Student: The target is a plant SKP1-like protein: MAEQRVKLRSSDDEMFEVDEAVAFESQAVKNMIEDTGKDAVIPLPNVSSKILAKVIEYCKYHVDNQKQGEDKPPASEDEIKAWDADFVKVDQATLFDLILFNIKNDFTPEEEEEVRRENQWAFE

The starting nanobody, numbered sequentially, is: EVQLVESGGGQVETGGSLRLSCQASGSISDFQVMAWFRQRPGKEREFVATILTADGTPTYGSSVKGRFTISRDNAKSTVYLQMNSLKPEDTAVYYCYAFSLRRNSWGQGTQVTVSS

Folding the sequences together gives this model.
């Protein structure tokens, strides 16, 4: 089974190429891929390259540390929780941008309409 | 799927206090951050406060810093917002929000009305 790569473009036009499994770790990115098609460049017009890089870091960690049958054992629940806790120890602006990324991009069509209507502040 | 239910809203006079609670149907430690947002009349939904679920470190919006306190009780799967020195400008629907990079969840909101 051939592994497929996906191409993501940030709001500041930086390109990221990642494994499909890594991209699918984020529900927001997964939804965009499913809407656009994985053979095309997936535009993410509301997320900067700085924030997208952090999202990809999160996704890679979780893919790499939850696989079974690899050369390394999977990370324990406590290790993953500690890493997740540390991942959000960032300045307030960065934390807001991470939260806004999920609000804007992590929804079904019905949830998208409701979220956009109720969260117009996040989309200015 | 985690459900969040806010309570503790109501009407209070300027200078008064209210305590909001947010009960989660599952463990809040499964999320990286819990937060309160609010939507004031005629305004968009805005950030109020966050708390890191692992160590309890809070962050506050500038308009509420020094007056509001966020806290959590992981054992009870509950997040609190203590609101002191309330002003008419604090009148809003207050929403609980659960964040992890994989997913998030919103509560349905609770109304806070601060009268002059």
């Amino acid at each position: 089974m051939a592994e497929q790569r996906v191409k993501l473009r940030s709001s500041d036009d930086e390109m990221f190429e990642v494994d499909e499994a890594v991209a699918f770790e984020s529900q927001a990115v997964k939804n965009m891929i499913e809407d656009t098609g994985k053979d095309a460049v997936i535009p993410l017009p509301n997320v900067s390259s700085k924030i997208l890089a952090k999202v990809i870091e999160y996704c890679k960690y979780h893919v790499d540390n939850q696989k079974q049958g690899e050369d390394k054992p999977p990370a324990s629940e406590d290790e993953i929780k500690a890493w997740d806790a540390d991942f959000v120890k960032v300045d307030q602006a960065t934390l807001f941008d991470l939260i806004l990324f999920n609000i804007k991009n992590d929804f079904t069509p019905e949830e998208e309409e409701e979220v956009r209507r109720e969260n117009q502040w996040a989309f200015e | 799927e985690v459900q969040l239910v806010e309570s503790g809203g109501g009407q209070v006079e300027t200078g008064g206090s209210l305590r909001l609670s947010c009960q989660a149907s599952g463990s809040i430690s499964d999320f990286q951050v819990m937060a309160w947002f609010r939507q004031r009349p005629g305004k968009e939904r805005e950030f109020v406060a966050t708390i890191l679920t692992a160590d309890g470190t809070p962050t506050y919006g500038s308009s509420v810093k020094g007056r509001f306190t966020i806290s959590r009780d992981n054992a009870k799967s509950t997040v609190y917002l203590q609101m002191n020195s309330l002003k008419p400008e604090d009148t809003a629907v207050y929403y609980c929000y659960a964040f992890s990079l994989r997913r998030n969840s919103w509560g349905q909101g609770t109304q806070v009305t601060v009268s002059s």

Tutor: All structures and binding effects here are computed, and would need confirming by experiment.

Student: Binder Q32 hydrogen-bonds to the target's D84 backbone and touches V88, while binder L101 rests against target V55, Y58 and F87. Does Q32W/L101V strengthen or weaken the complex?

Tutor: It is predicted to weaken it greatly. W32 loses the hydrogen bond and leans on target Y58 and F87, while V101 shifts toward target S26. The bulky tryptophan may displace its neighbour.

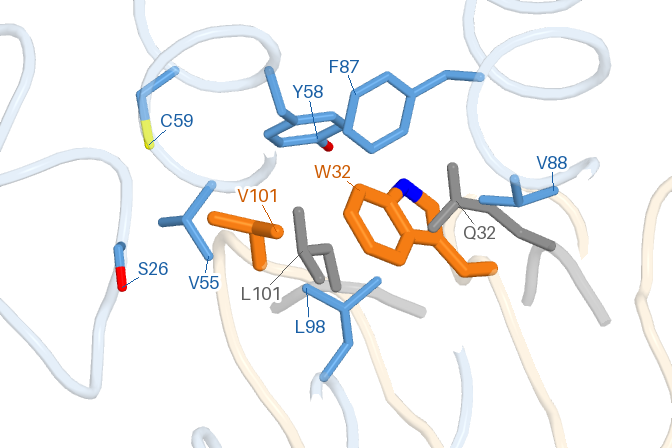
Q32W/L101V, with old side chains gray, new ones orange, and target residues including Y58, F87 and V88 blue. In every panel, a dashed line is a polar contact in that particular model; the text goes by what most predictions agree on, which may be fewer bonds.

Student: Binder Y97 covers target I99 and I103, and binder R102 forms a salt bridge with target E25. What happens with Y97G/R102Q?

Tutor: Predicted binding gets much weaker. Glycine makes no steady contact, and glutamine offers E25 only a neutral hydrogen bond. Both losses probably matter.

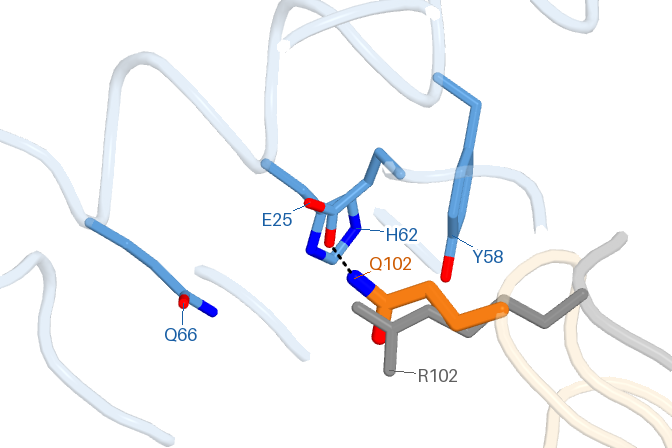
R102Q beside target E25, Y58, H62 and Q66.

Student: Binder Q32 lies against target D84 and V88, while binder T50 grazes target L95 and I99. How should Q32N/T50V rank against the working design?

Tutor: Below it in predicted binding. V50 reaches target F96. N32 keeps the backbone hydrogen bond but otherwise loses contact with D84, so it may be too short.

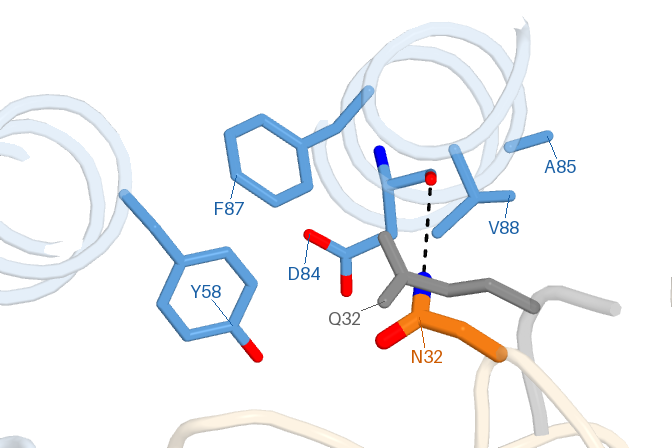
Q32N near target D84 and V88.

Student: Y97G/R103L removes the ring on target I99 and I103 and replaces an arginine that brushes target N102. Is this mutant stronger or weaker?

Tutor: Weaker, by prediction. L103 remains peripheral and G97 holds nothing steadily, so uncovering those isoleucines is the likelier cost.

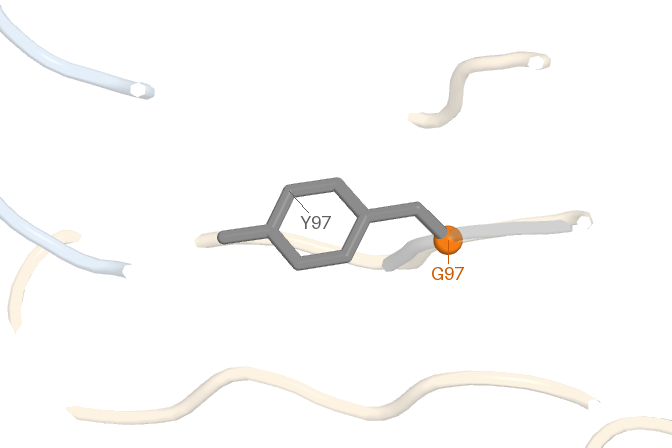
Y97G, with the old binder laid onto the new pose.

Student: Q32D/L101Y changes the residues touching target D84 and the V55, Y58, F87 patch. Should it keep, gain or lose binding?

Tutor: It is expected to lose binding. D32 puts a negative charge beside D84, and Y101 leaves V55 and F87 for target E25 and H62. Repulsion and poor fit could both contribute.

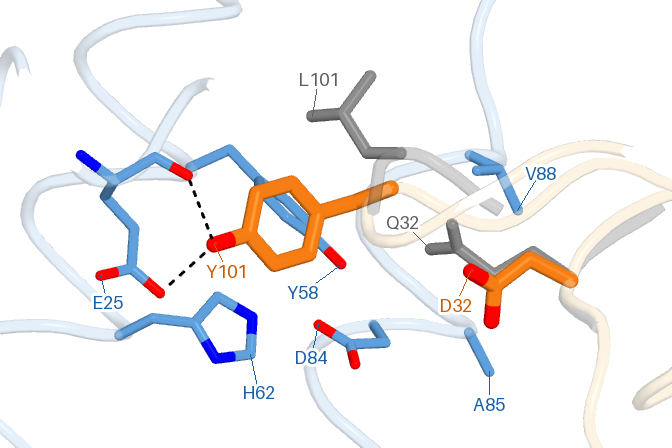
Q32D/L101Y near target E25, Y58, H62 and D84, with the old binder laid onto the new pose.

Student: Binder Y97 touches target I99 and I103, and binder F99 touches target L98, I99 and N102. Does Y97F/F99M strengthen or weaken the complex?

Tutor: It strengthens the modelled complex and becomes the working design. F97 keeps both isoleucines, M99 keeps I99 and N102, and binder R102 gains a backbone hydrogen bond with target Q27. Dropping the hydroxyl may suit that oily surface, though neither mutation is isolated.

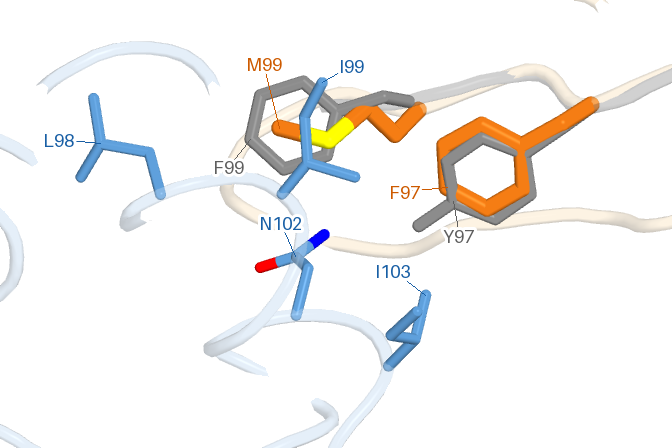
Y97F/F99M against target L98, I99, N102 and I103, with the old binder laid onto the new pose.

Student: Binder L52 now contacts target V88 and K89, and L101 contacts target Y58 and F87. What happens with L52I/L101H?

Tutor: Computed binding falls sharply. I52 keeps the same partners, but H101 trades F87 for target H62. A polar ring probably suits this hydrophobic spot poorly.

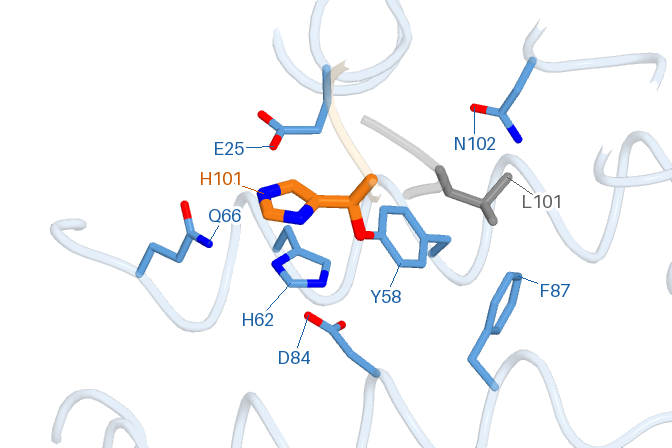
L101H among target Y58, H62 and F87.

Student: Binder T50 touches target F96, while R102 bonds with target E25 and H62. Where does T50Q/R102I rank?

Tutor: Far below the working design in the predictions. Q50 still touches F96. I102 retains the backbone bond to target Q27 but cannot pair with E25's charge, the likelier problem.

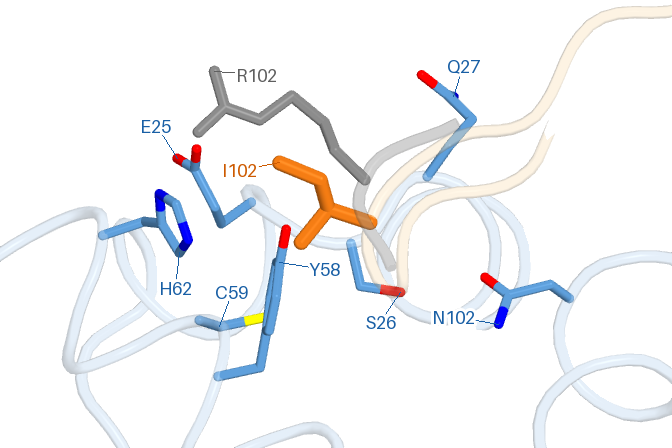
R102I beside target E25, Q27, Y58 and H62.

Student: Binder Q32 bonds to the target's D84 backbone, and M99 meets target I99 and N102. Is Q32A/M99F a stronger binder or a weaker one?

Tutor: A much weaker one, as modelled. F99 regains target L98, but A32 keeps only target V88, which points to the missing glutamine hydrogen bond.

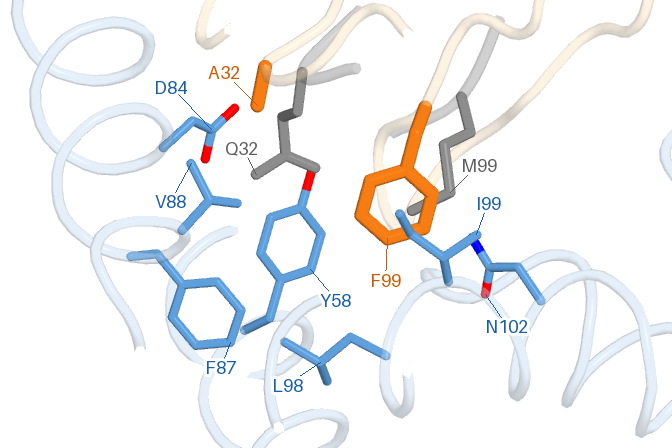
Q32A/M99F near target D84, V88, L98 and I99.

Student: Binder L52 sits on target V88 and K89, and F97 on target I99 and I103. Should L52F/F97W keep, gain or lose binding?

Tutor: It is expected to lose a great deal. This mutant cannot be placed reliably on the target, so no contacts explain the result. The larger rings may simply not fit.

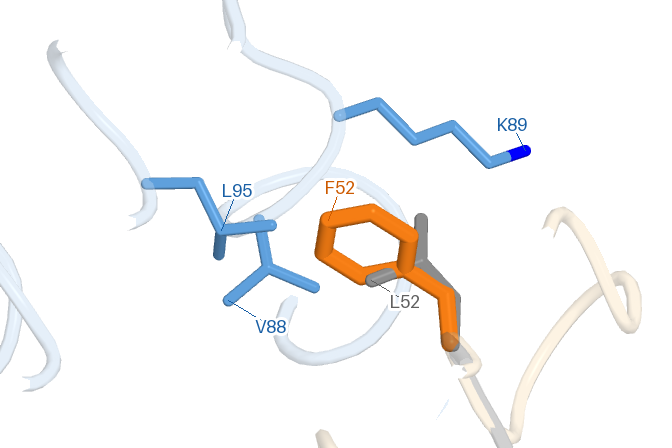
L52F laid onto the earlier design's pose, near target V88, K89 and L95.

Student: Binder M99 contacts target I99 and N102, and L101 contacts target Y58 and F87. Does M99F/L101V strengthen or weaken the complex?

Tutor: It is predicted to strengthen it, so the working design now carries Y97F/L101V. F99 adds target L98 and V101 adds target V55, suggesting that ring and compact valine fit well together. Each mutation fared badly alongside a Q32 replacement, which further implicates losing that glutamine.

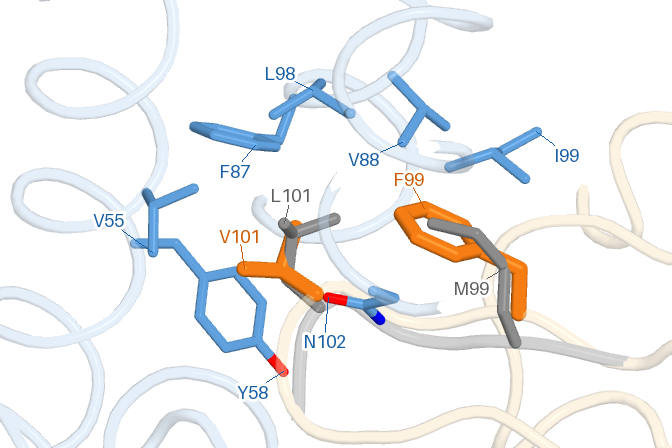
M99F/L101V against target V55, Y58, F87 and L98.

Student: Binder T50 now has no steady contact, while R102 pairs with target E25 and hydrogen-bonds to Y58 and H62. What happens with T50V/R102K?

Tutor: Predicted binding is roughly unchanged, and the working design stays. V50 picks up target F96, while K102 keeps the salt bridge without those hydrogen bonds. Positive charge seems the main requirement, though valine could be offsetting a loss.

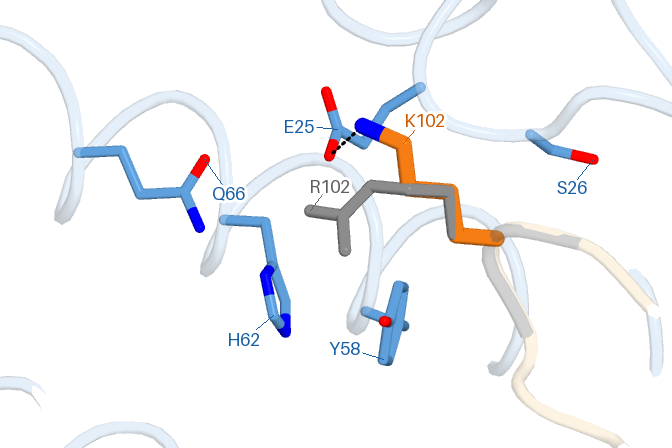
R102K beside target E25, Y58 and H62.

Student: Binder V33 touches target V88 and L95, and S100 bonds through its backbone to target N102. How does V33W/S100L rank?

Tutor: Far below the working design in computed binding. L100 keeps that bond, but W33 moves from V88 to target I99, which binder F47 loses. Crowding by tryptophan is plausible.

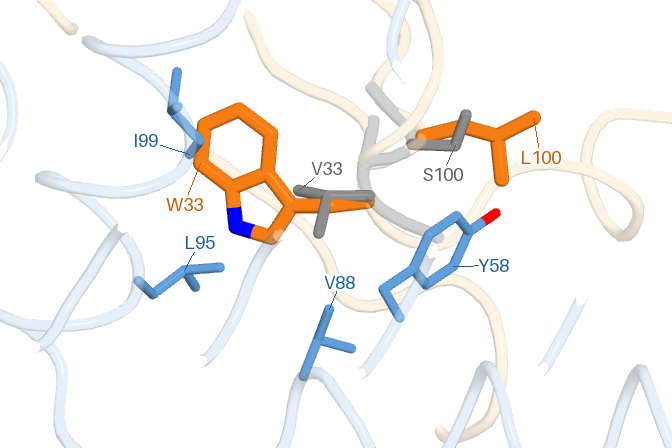
V33W/S100L near target V88, L95 and I99.

Student: S100A/R102Y changes the residues bonded to target N102 and E25. Is that a stronger binder or a weaker one?

Tutor: A far weaker one is predicted. A100 preserves the backbone bond. Y102 lies against target E25 and Y58 without the salt bridge or the bond to target Q27, again suggesting that charge matters.

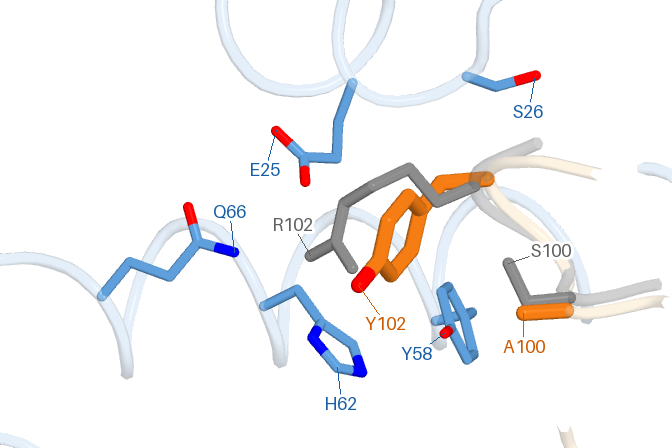
S100A/R102Y near target E25, Y58 and H62.

Student: Binder S29 skims target K81, and V101 nestles against target V55, Y58 and F87. Should S29D/V101F keep, gain or lose binding?

Tutor: A large loss is expected. D29 still hardly reaches K81. Binder F101 loses F87, and Q32 loses its bond to target D84, so the ring probably distorts the fit.

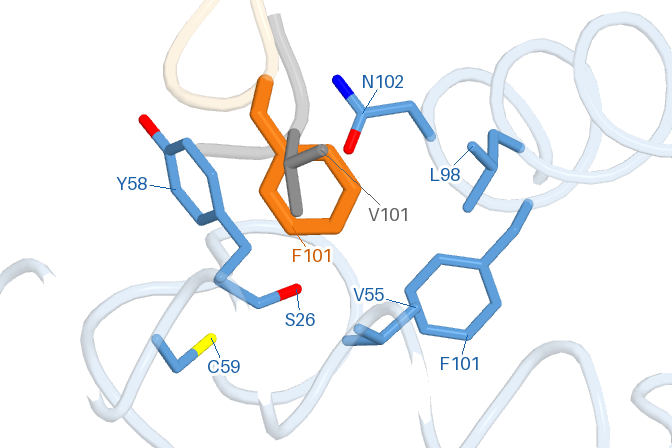
V101F among target V55, Y58, L98 and N102.

Student: Binder F99 covers target L98, I99 and N102, and R102 engages target E25, Y58 and H62. What happens with F99H/R102K?

Tutor: Modelled binding gets weaker. K102 keeps the salt bridge, but H99 touches only I99. Since lysine was tolerated alongside T50V, the smaller, more polar histidine is the likelier cause.

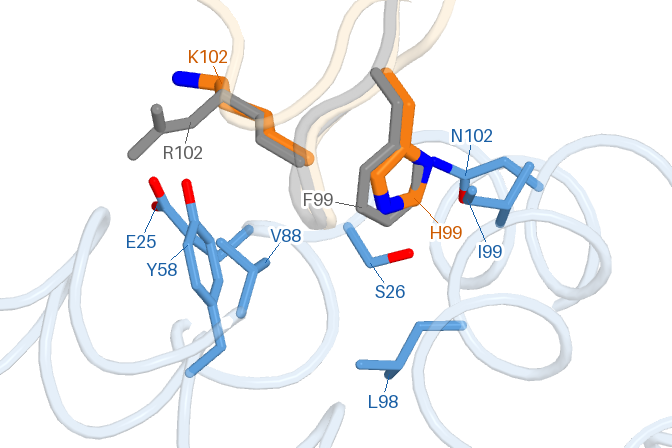
F99H/R102K near target E25, Y58, L98 and I99.

Student: Binder L52 now only brushes target V88, K89 and L95, while N104 hydrogen-bonds to target N102. Where does L52I/N104Y rank?

Tutor: Far below the working design, by prediction. I52 settles against V88 and K89, and Y104 adds target I103 and D106. However, binder V33, S100 and V101 lose target L95, N102 and V55 respectively. The contacts don't clearly explain so large a drop.

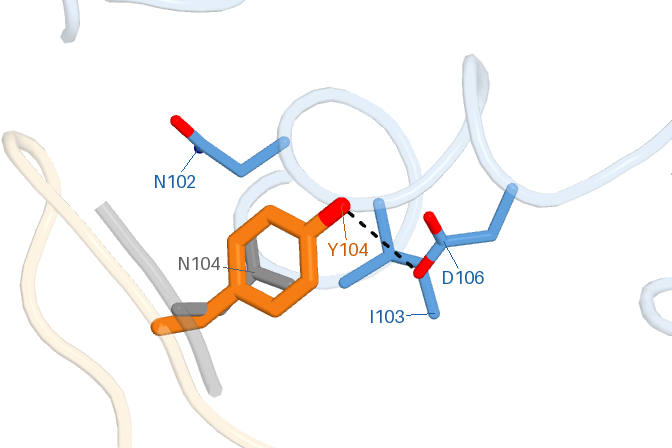
N104Y beside target N102, I103 and D106.

Student: Which design comes out best overall?

Tutor: Y97F/L101V, which has a confidently modelled interface and is predicted to bind better than the start: EVQLVESGGGQVETGGSLRLSCQASGSISDFQVMAWFRQRPGKEREFVATILTADGTPTYGSSVKGRFTISRDNAKSTVYLQMNSLKPEDTAVYYCFAFSVRRNSWGQGTQVTVSS

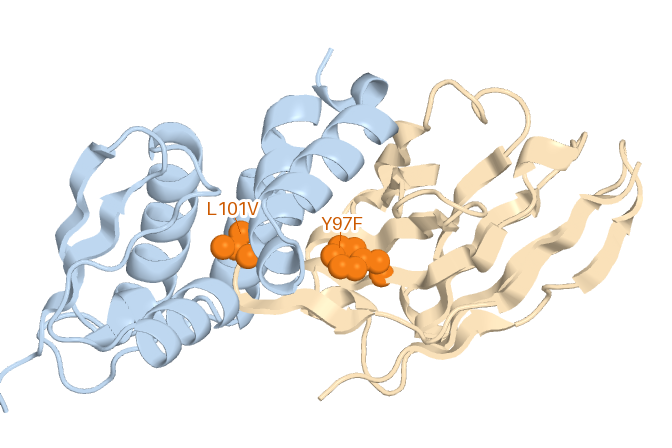
The final complex, with the target pale blue, the binder pale orange and Y97F/L101V as orange spheres.

Student: What does this target want from a binder?

Tutor: The predictions favor closely fitted hydrophobic side chains in CDR3: phenylalanine at 97 on target I99 and I103, phenylalanine or perhaps methionine at 99 on target I99 and N102, and compact valine at 101 against target V55, Y58 and F87. Around these, they favor binder Q32 bonding to the target's D84 backbone, a small V33, and arginine or lysine at 102 for target E25.

They disfavor glycine at 97, uncharged residues at 102, histidine at 99, rings at 101, and extra bulk at 32, 33 or 104. Because the mutations came in pairs, each single-position preference remains an inference.